Mutating a minibinder against a GIY-YIG domain-containing protein

The target was a GIY-YIG domain-containing protein, possibly a single domain of it, with this sequence: MRIRQPCVYILASGRNGTLYTGVTSNLPARIWQHRNDVVEGFSHRYQVHMLVWYEVHELMESAISREKAIKKWNRAWKLGLIEKTNPCWCDLYPDLIP

The site spanned helix, strand and loop segments of the target and mixed nonpolar, polar and charged side chains. All structures were computed, and every verdict on binding came from a predicted score for the interface, not from measurement.

The starting binder had 75 residues: MNLDFLKDYNLYVFTDDGKEKITLEELKRFVKRDPSLALKYGVDPDDTYFLLEKETGGKKERAYMDPNGNDYDLQ

The predicted pose of the binder on its target:
């Protein structure tokens, strides 16, 4: 059995660090993969593993559309989005684990 | 990555206007980051997603992936 919940997420290398935006249908598993360097690409190359923001969607298409919009934002807007709900830049991954 | 198991699927790429149907050969070129396809569909080759859709017995099953195969999950 699998838990499927479309999500847009942002990873950071630390407070005010390098950011990575992505989409997944299984956020806990996807973040685990990033944290354990199983995923090739930008997050592995730059060690961007800390989950600092996410947004739950009902449809994968909605999450993809949102992610595409966020990726076009300038850095200041992405930082504002993160700090609105997570001003301490806390790692949100523990909140996903039951 | 071997994508030949997708030969019987309906395949789509997500664009700013929604989704557009693509062929398996086009999907393979996307995975290889062929710039002519990114230009053709108006997408960022490092930031796009695909819908993989299979109809079996009147049911449609959908999976989503990026060019690296991440979140590839068939139902």
């Amino acid at each position: 059995m699998r838990i499927r919940q479309p999500c847009v997420y942002i990873l950071a290398s630390g407070r005010n660090g390098t950011l990575y935006t992505g989409v997944t249908s299984n956020l806990p598993a996807r973040i685990w993969q990033h944290r354990n360097d199983v995923v090739e690409g930008f997050s592995h190359r730059y060690q961007v593993h800390m989950l600092v923001w996410y947004e739950v969607h009902e449809l994968m298409e909605s999450a993809i559309s949102r992610e595409k919009a966020i990726k076009k934002w300038n850095r200041a807007w992405k930082l504002g989005l993160i700090e609105k709900t997570n001003p301490c830049w806390c790692d949100l991954y523990p909140d996903l684990i039951p | 990555m071997n994508l030949d198991f997708l030969k019987d699927y309906n395949l789509y790429v997500f664009t700013d206007d929604g989704k557009e149907k693509i062929t398996l050969e086009e999907l393979k070129r996307f995975v290889k980051r062929d710039p002519s396809l990114a230009l053709k569909y108006g997408v960022d080759p490092d930031d796009t997603y695909f819908l993989l859709e299979k109809e079996t017995g009147g049911k449609k099953e959908r999976a989503y992936m990026d060019p690296n195969g991440n979140d590839y999950d068939l139902q």

Each step made one mutation in the reference, meaning the best design so far. Mutated positions always belonged to the binder.

The first step was D47Y, in a loop. The starting design could not be placed reliably on the target, so its residues had no known partners. Computed binding went down, and with the variant's placement also uncertain, no contact explained why.

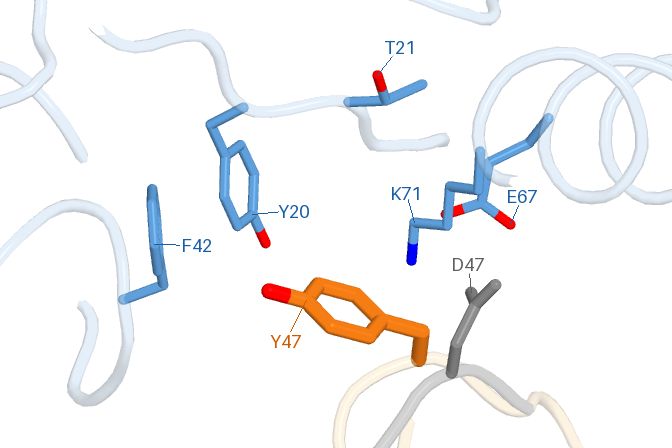
D47Y is shown with the old side chain in gray, the new one in orange, and target Y20, T21, F42, E67 and K71 in blue. Here and below, any dashes link polar atoms that lie close in one sampled model; the description keeps to bonds found in a majority of the models.

D71R reversed the charge of another loop aspartate whose partners were unknown. It was predicted to weaken binding, and the pose stayed unresolved.

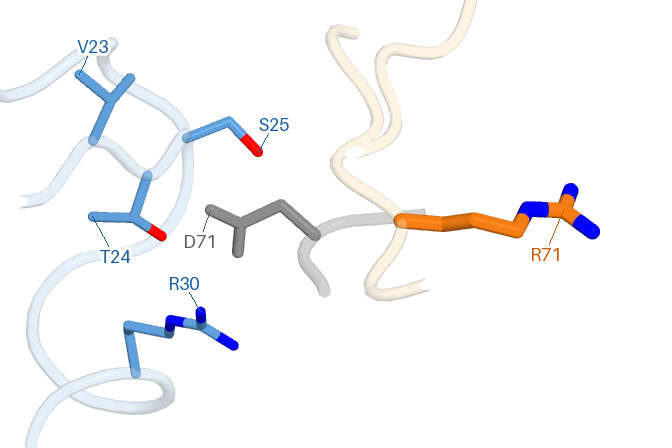
D71R is shown with target V23, T24, S25 and R30.

Y64W enlarged an aromatic residue in the fourth strand, again without assigned contacts. This variant was inferior by the score and offered no dependable interface to interpret.

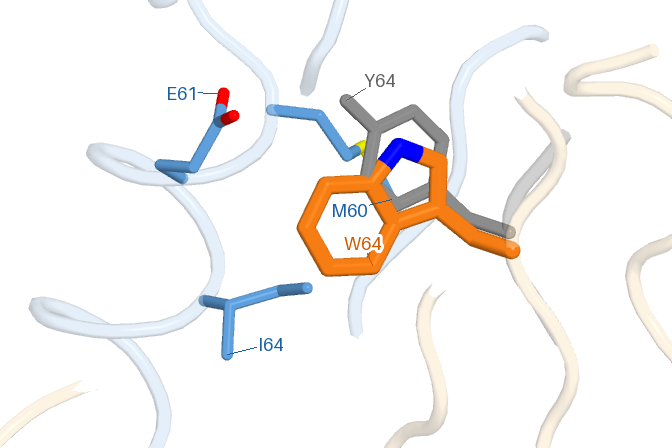
Y64W appears beside target M60, E61 and I64.

In the first strand, F14M exchanged a rigid ring of unknown role for a flexible side chain. The mutation was expected to reduce affinity, for reasons the uncertain model could not reveal.

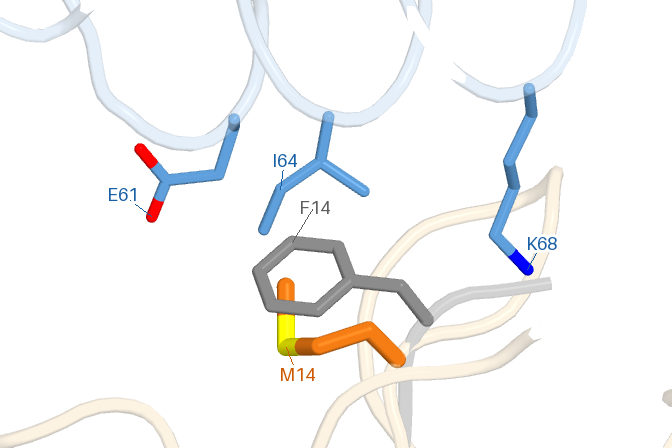
F14M is drawn with target E61, I64 and K68.

E61T removed a charge with no established partner from the binder's fourth strand. Computed binding was about unchanged and the placement still doubtful, so the starting design remained the reference.

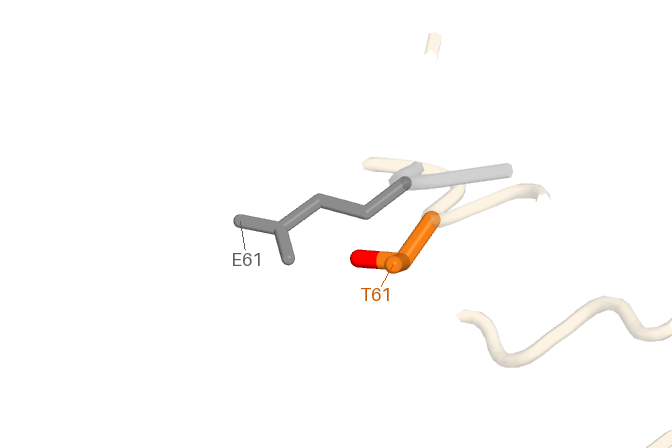
E61T is shown with no target residue close enough to draw.

D16R turned an acidic loop residue, likewise without known contacts, into a basic one. Computed binding fell, and no trustworthy pose emerged.

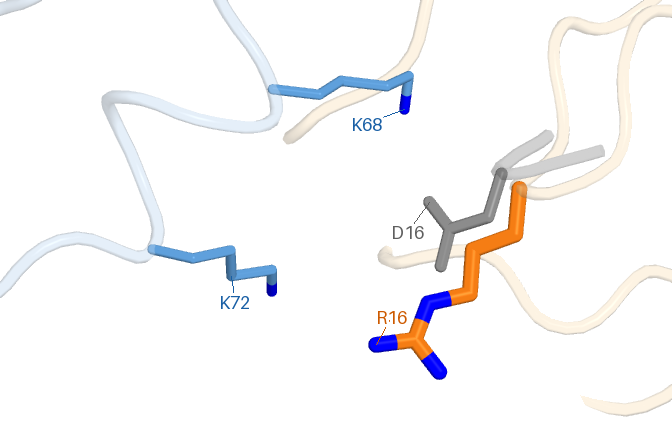
D16R appears with target K68 and K72.

D73Y put an aromatic ring in the fifth strand, in place of an aspartate whose contacts were undefined. It was predicted to strengthen binding and became the reference. The binder now adopted a well-defined pose, with Y73 resting against target R4, P6, S25 and M60. A broad ring can cover proline, methionine and the aliphatic stem of arginine as a short carboxylate cannot, which probably helped anchor the complex.

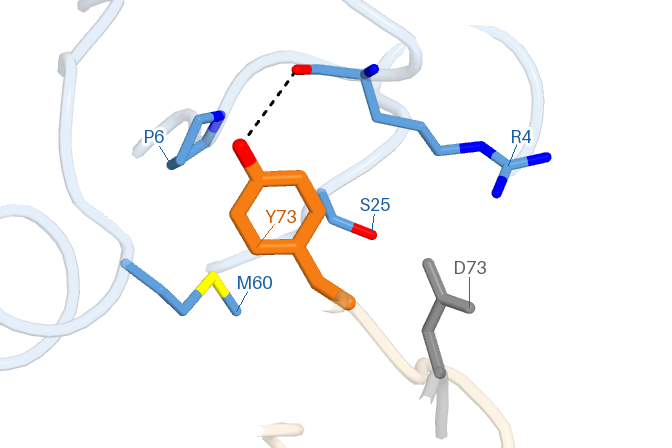
D73Y is shown with target R4, P6, S25 and M60, the old binder laid onto the new pose.

E55K reversed a charge in the third strand, where the glutamate had no lasting contact with the target. Computed binding rose sharply, and the mutation was carried forward, making D73Y+E55K the reference. K55 made no persistent contact either, but binder Y49 now lay against target M60, and binder Y64 gained a hydrogen bond to target E61. The benefit was presumably indirect, perhaps acting through the binder's sheet or its overall charge.

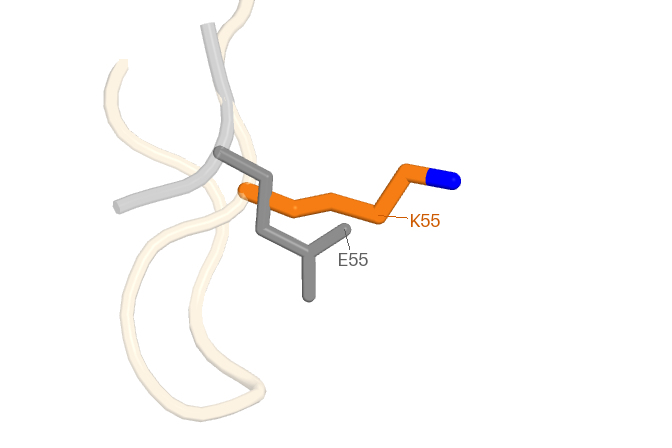
E55K is shown with no target residue within drawing range.

Q75I altered the C-terminal residue, which leaned on target L59 and hydrogen-bonded to the backbone of target M60. The variant was far inferior by the score. It could no longer be placed with confidence, suggesting that nonpolar bulk did not compensate for the amide's hydrogen bond.

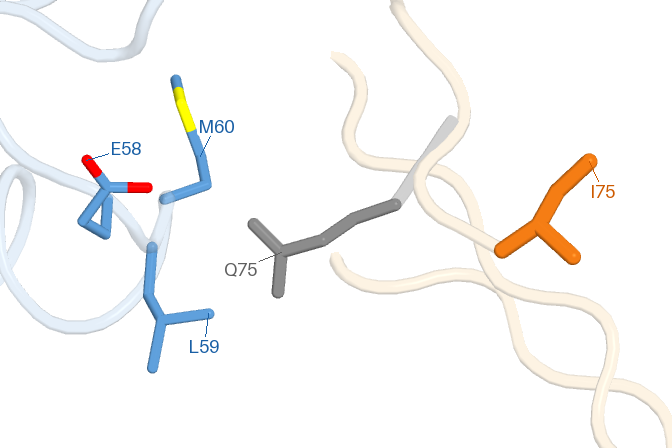
Q75I is shown with target E58, L59 and M60, the variant laid onto the earlier design's pose.

P67S replaced a loop proline that had no regular partner on the target. It was expected to reduce affinity greatly. The serine found no partner either, yet contacts shifted elsewhere. Binder D16 gained a salt bridge to target K72 and binder D47 settled against target K71, while binder Y49 left target M60 and binder D71 lost its hydrogen bonds to target S25. Proline restricts the backbone, and that stiffness may have kept nearby D71 in position.

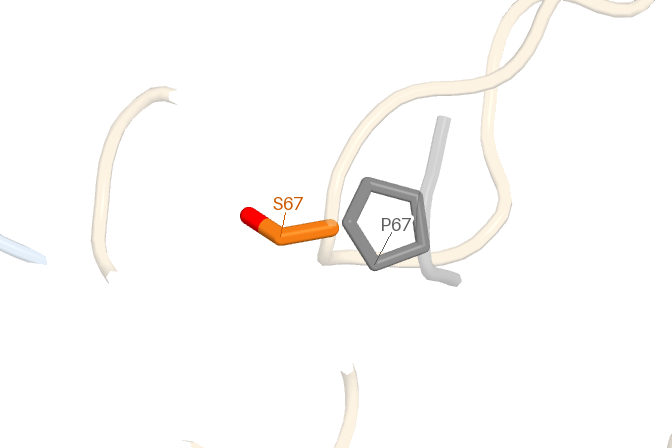
P67S appears without target residues, none being near enough.

Y73E substituted a carboxylate for the ring that covered target R4, P6, S25 and M60. Computed binding dropped steeply, and the pose became uncertain. Both aspartate and glutamate had now fared worse than tyrosine, so this patch apparently favored a broad packing surface over a negative charge, despite its arginine.

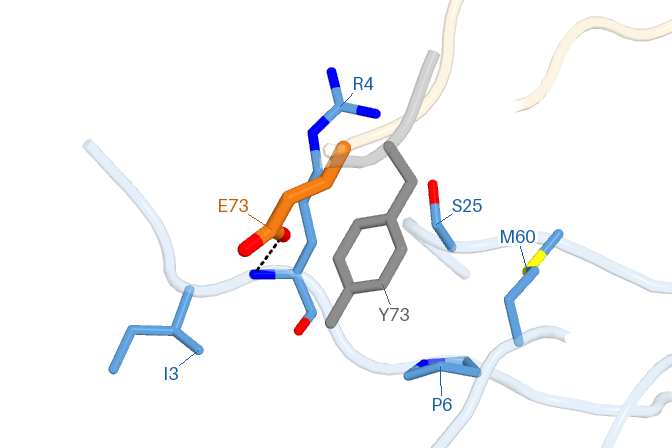
Y73E is drawn with target I3, R4, P6, S25 and M60.

D47L replaced an aspartate that formed a salt bridge with target K71. The prediction was for much weaker binding, with no reliable placement. Leucine has a similar branched shape but cannot pair with lysine, so the lost charge was a likely cause, consistent with the earlier result for D47Y.

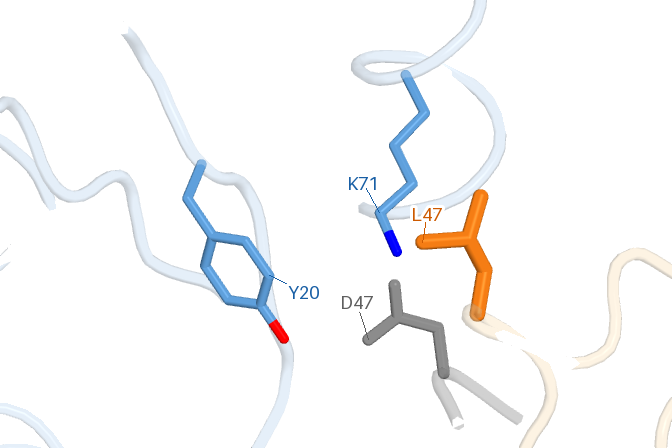
D47L is shown beside target Y20 and K71.

F14V shortened a side chain that lay against target E61 and I64. By the score it was greatly inferior, and the binder lost its defined position. Valine probably could not reach across that helical surface. Since methionine had also done worse in the starting design, the flat ring seemed to matter beyond hydrophobicity alone.

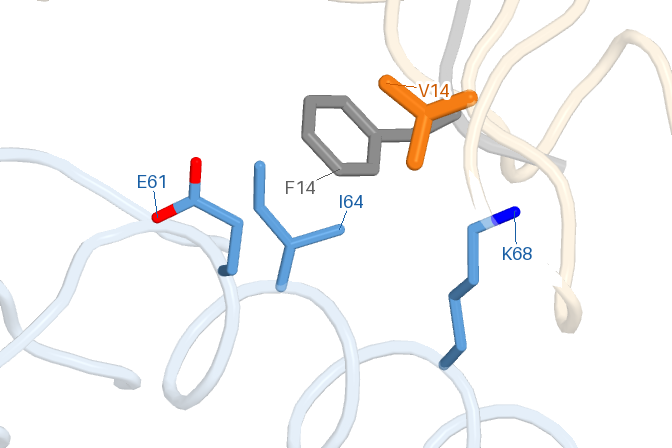
F14V appears with target E61, I64 and K68.

Y64D removed a ring that contacted target M60 and E61 and hydrogen-bonded to the latter. A large loss of affinity was expected, and the modelled arrangement became unreliable. Aspartate would give up the packing and bring a negative charge toward the target's glutamate. The earlier loss with tryptophan suggested that tyrosine's particular size or its hydroxyl also counted.

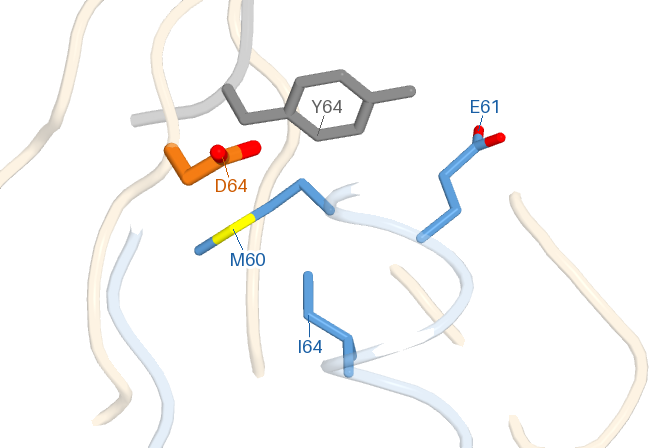
Y64D is drawn with target M60, E61 and I64.

T15D added a charge at a loop position that only grazed target K68. Computed binding went down. The aspartate likewise just brushed the lysine, forming no salt bridge. Binder D47 gained contact with target K71, but binder D66 lost its salt bridge to target R30 and binder D71 its hydrogen bond to target T24, a trade that may explain the decline.

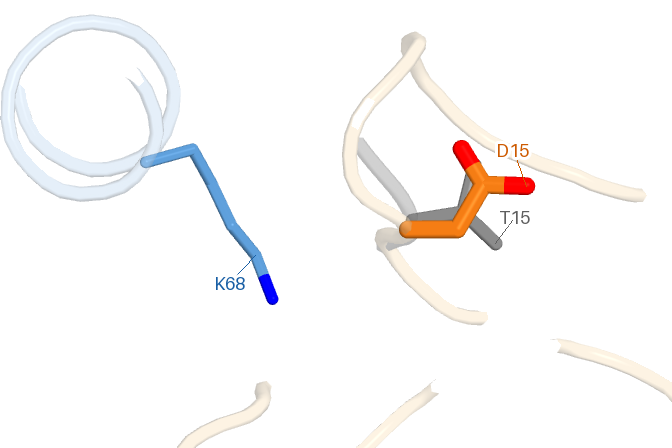
T15D is shown with target K68.

Y49W enlarged a third-strand residue that touched target V23, M60 and I64 and hydrogen-bonded to the V23 backbone. It was expected to enhance affinity, and the reference became D73Y+E55K+Y49W. Tryptophan gave up the hydrogen bond but kept those nonpolar neighbors and reached target T24, while binder D71 gained a salt bridge to target R30. Wider coverage of the hydrophobic patch, together with the new charge pair, plausibly outweighed the lost bond.

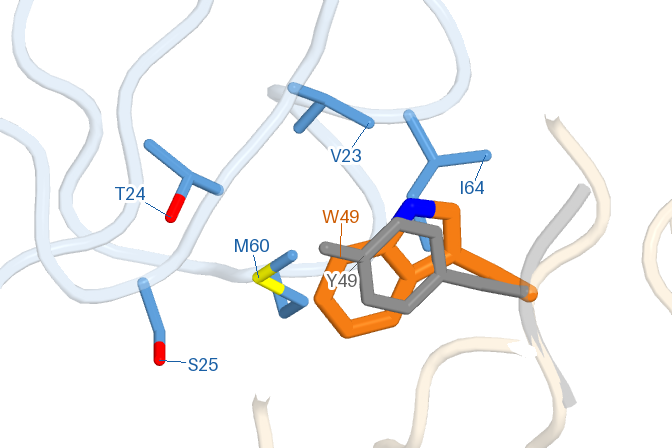
Y49W appears among target V23, T24, S25, M60 and I64.

Y72L changed a fifth-strand residue whose backbone hydrogen-bonded to target R4. Computed binding held roughly level, and the mutation was not kept. Leucine preserved the bond, although binder D71 no longer nestled against target T24. The tolerance probably reflected an interaction that did not use the side chain.

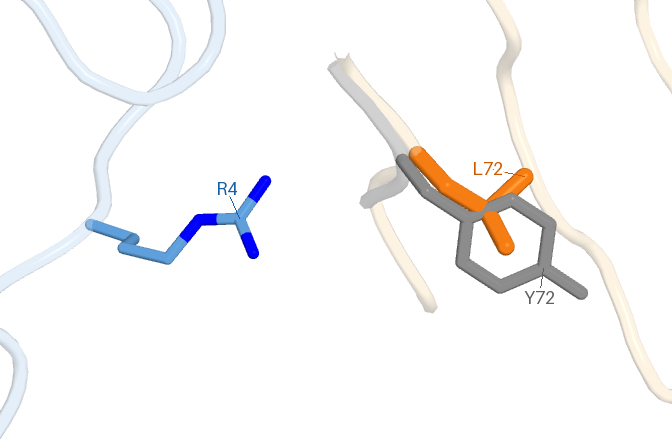
Y72L is drawn beside target R4.

D71S replaced an aspartate that sat against target T24, hydrogen-bonded to T24 and to both the side chain and backbone of S25, and paired with target R30. It was predicted to weaken binding severely, and no dependable pose remained. Serine was probably too short, and lacked the charge, to sustain this network. The earlier loss with D71R also fitted a preference for a carboxylate.

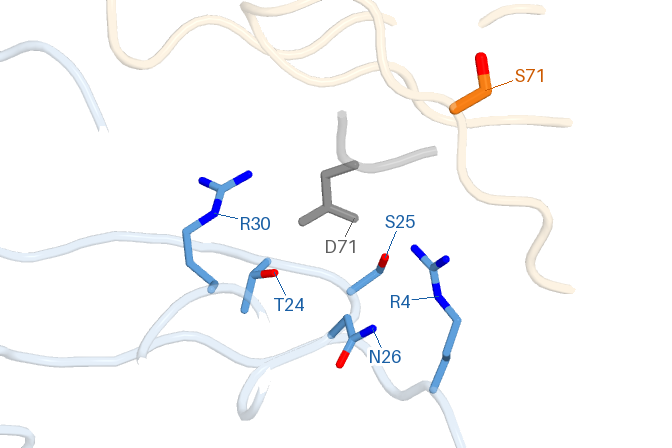
D71S is shown with target R4, T24, S25, N26 and R30, the variant laid onto the earlier design's pose.

The best design overall was D73Y+E55K+Y49W, which had a confidently modelled interface and was far superior to the start by the score.

Its sequence was: MNLDFLKDYNLYVFTDDGKEKITLEELKRFVKRDPSLALKYGVDPDDTWFLLEKKTGGKKERAYMDPNGNDYYLQ

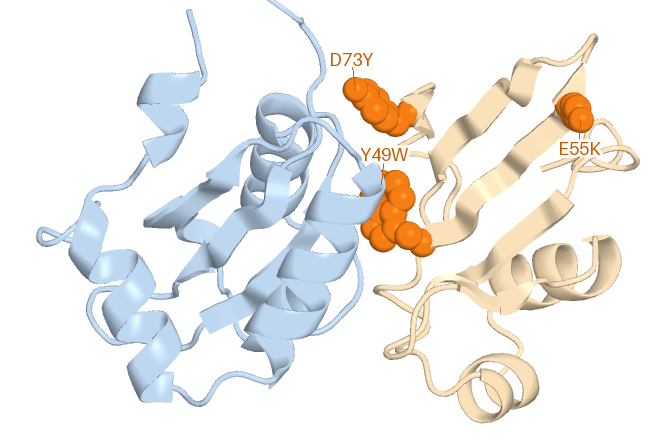
The whole final complex is shown with the target in pale blue, the binder in pale orange, and the side chains that differ from the start as orange spheres.

The predictions favored aromatic binder side chains over the target's nonpolar surface: tryptophan at 49 on V23, M60 and I64, tyrosine at 73 on R4, P6 and M60, tyrosine at 64 on M60 and E61, and phenylalanine at 14 on E61 and I64. Around these they favored specific polar partners, namely aspartate at 71 for target T24, S25 and R30, aspartate at 47 for target K71, and glutamine at 75 for the backbone of target M60. Further modelled salt bridges, less directly tested, joined binder D16 to target K68 and K72, binder D66 to target R30, and binder K19 to target E61.

Away from direct contact, the predictions preferred lysine at binder position 55 and proline at 67. They argued against shrinking the aromatic anchors or making them acidic, neutralizing or reversing the interface aspartates, making the terminal glutamine nonpolar, or adding an acid at position 15 merely because a target lysine lay nearby.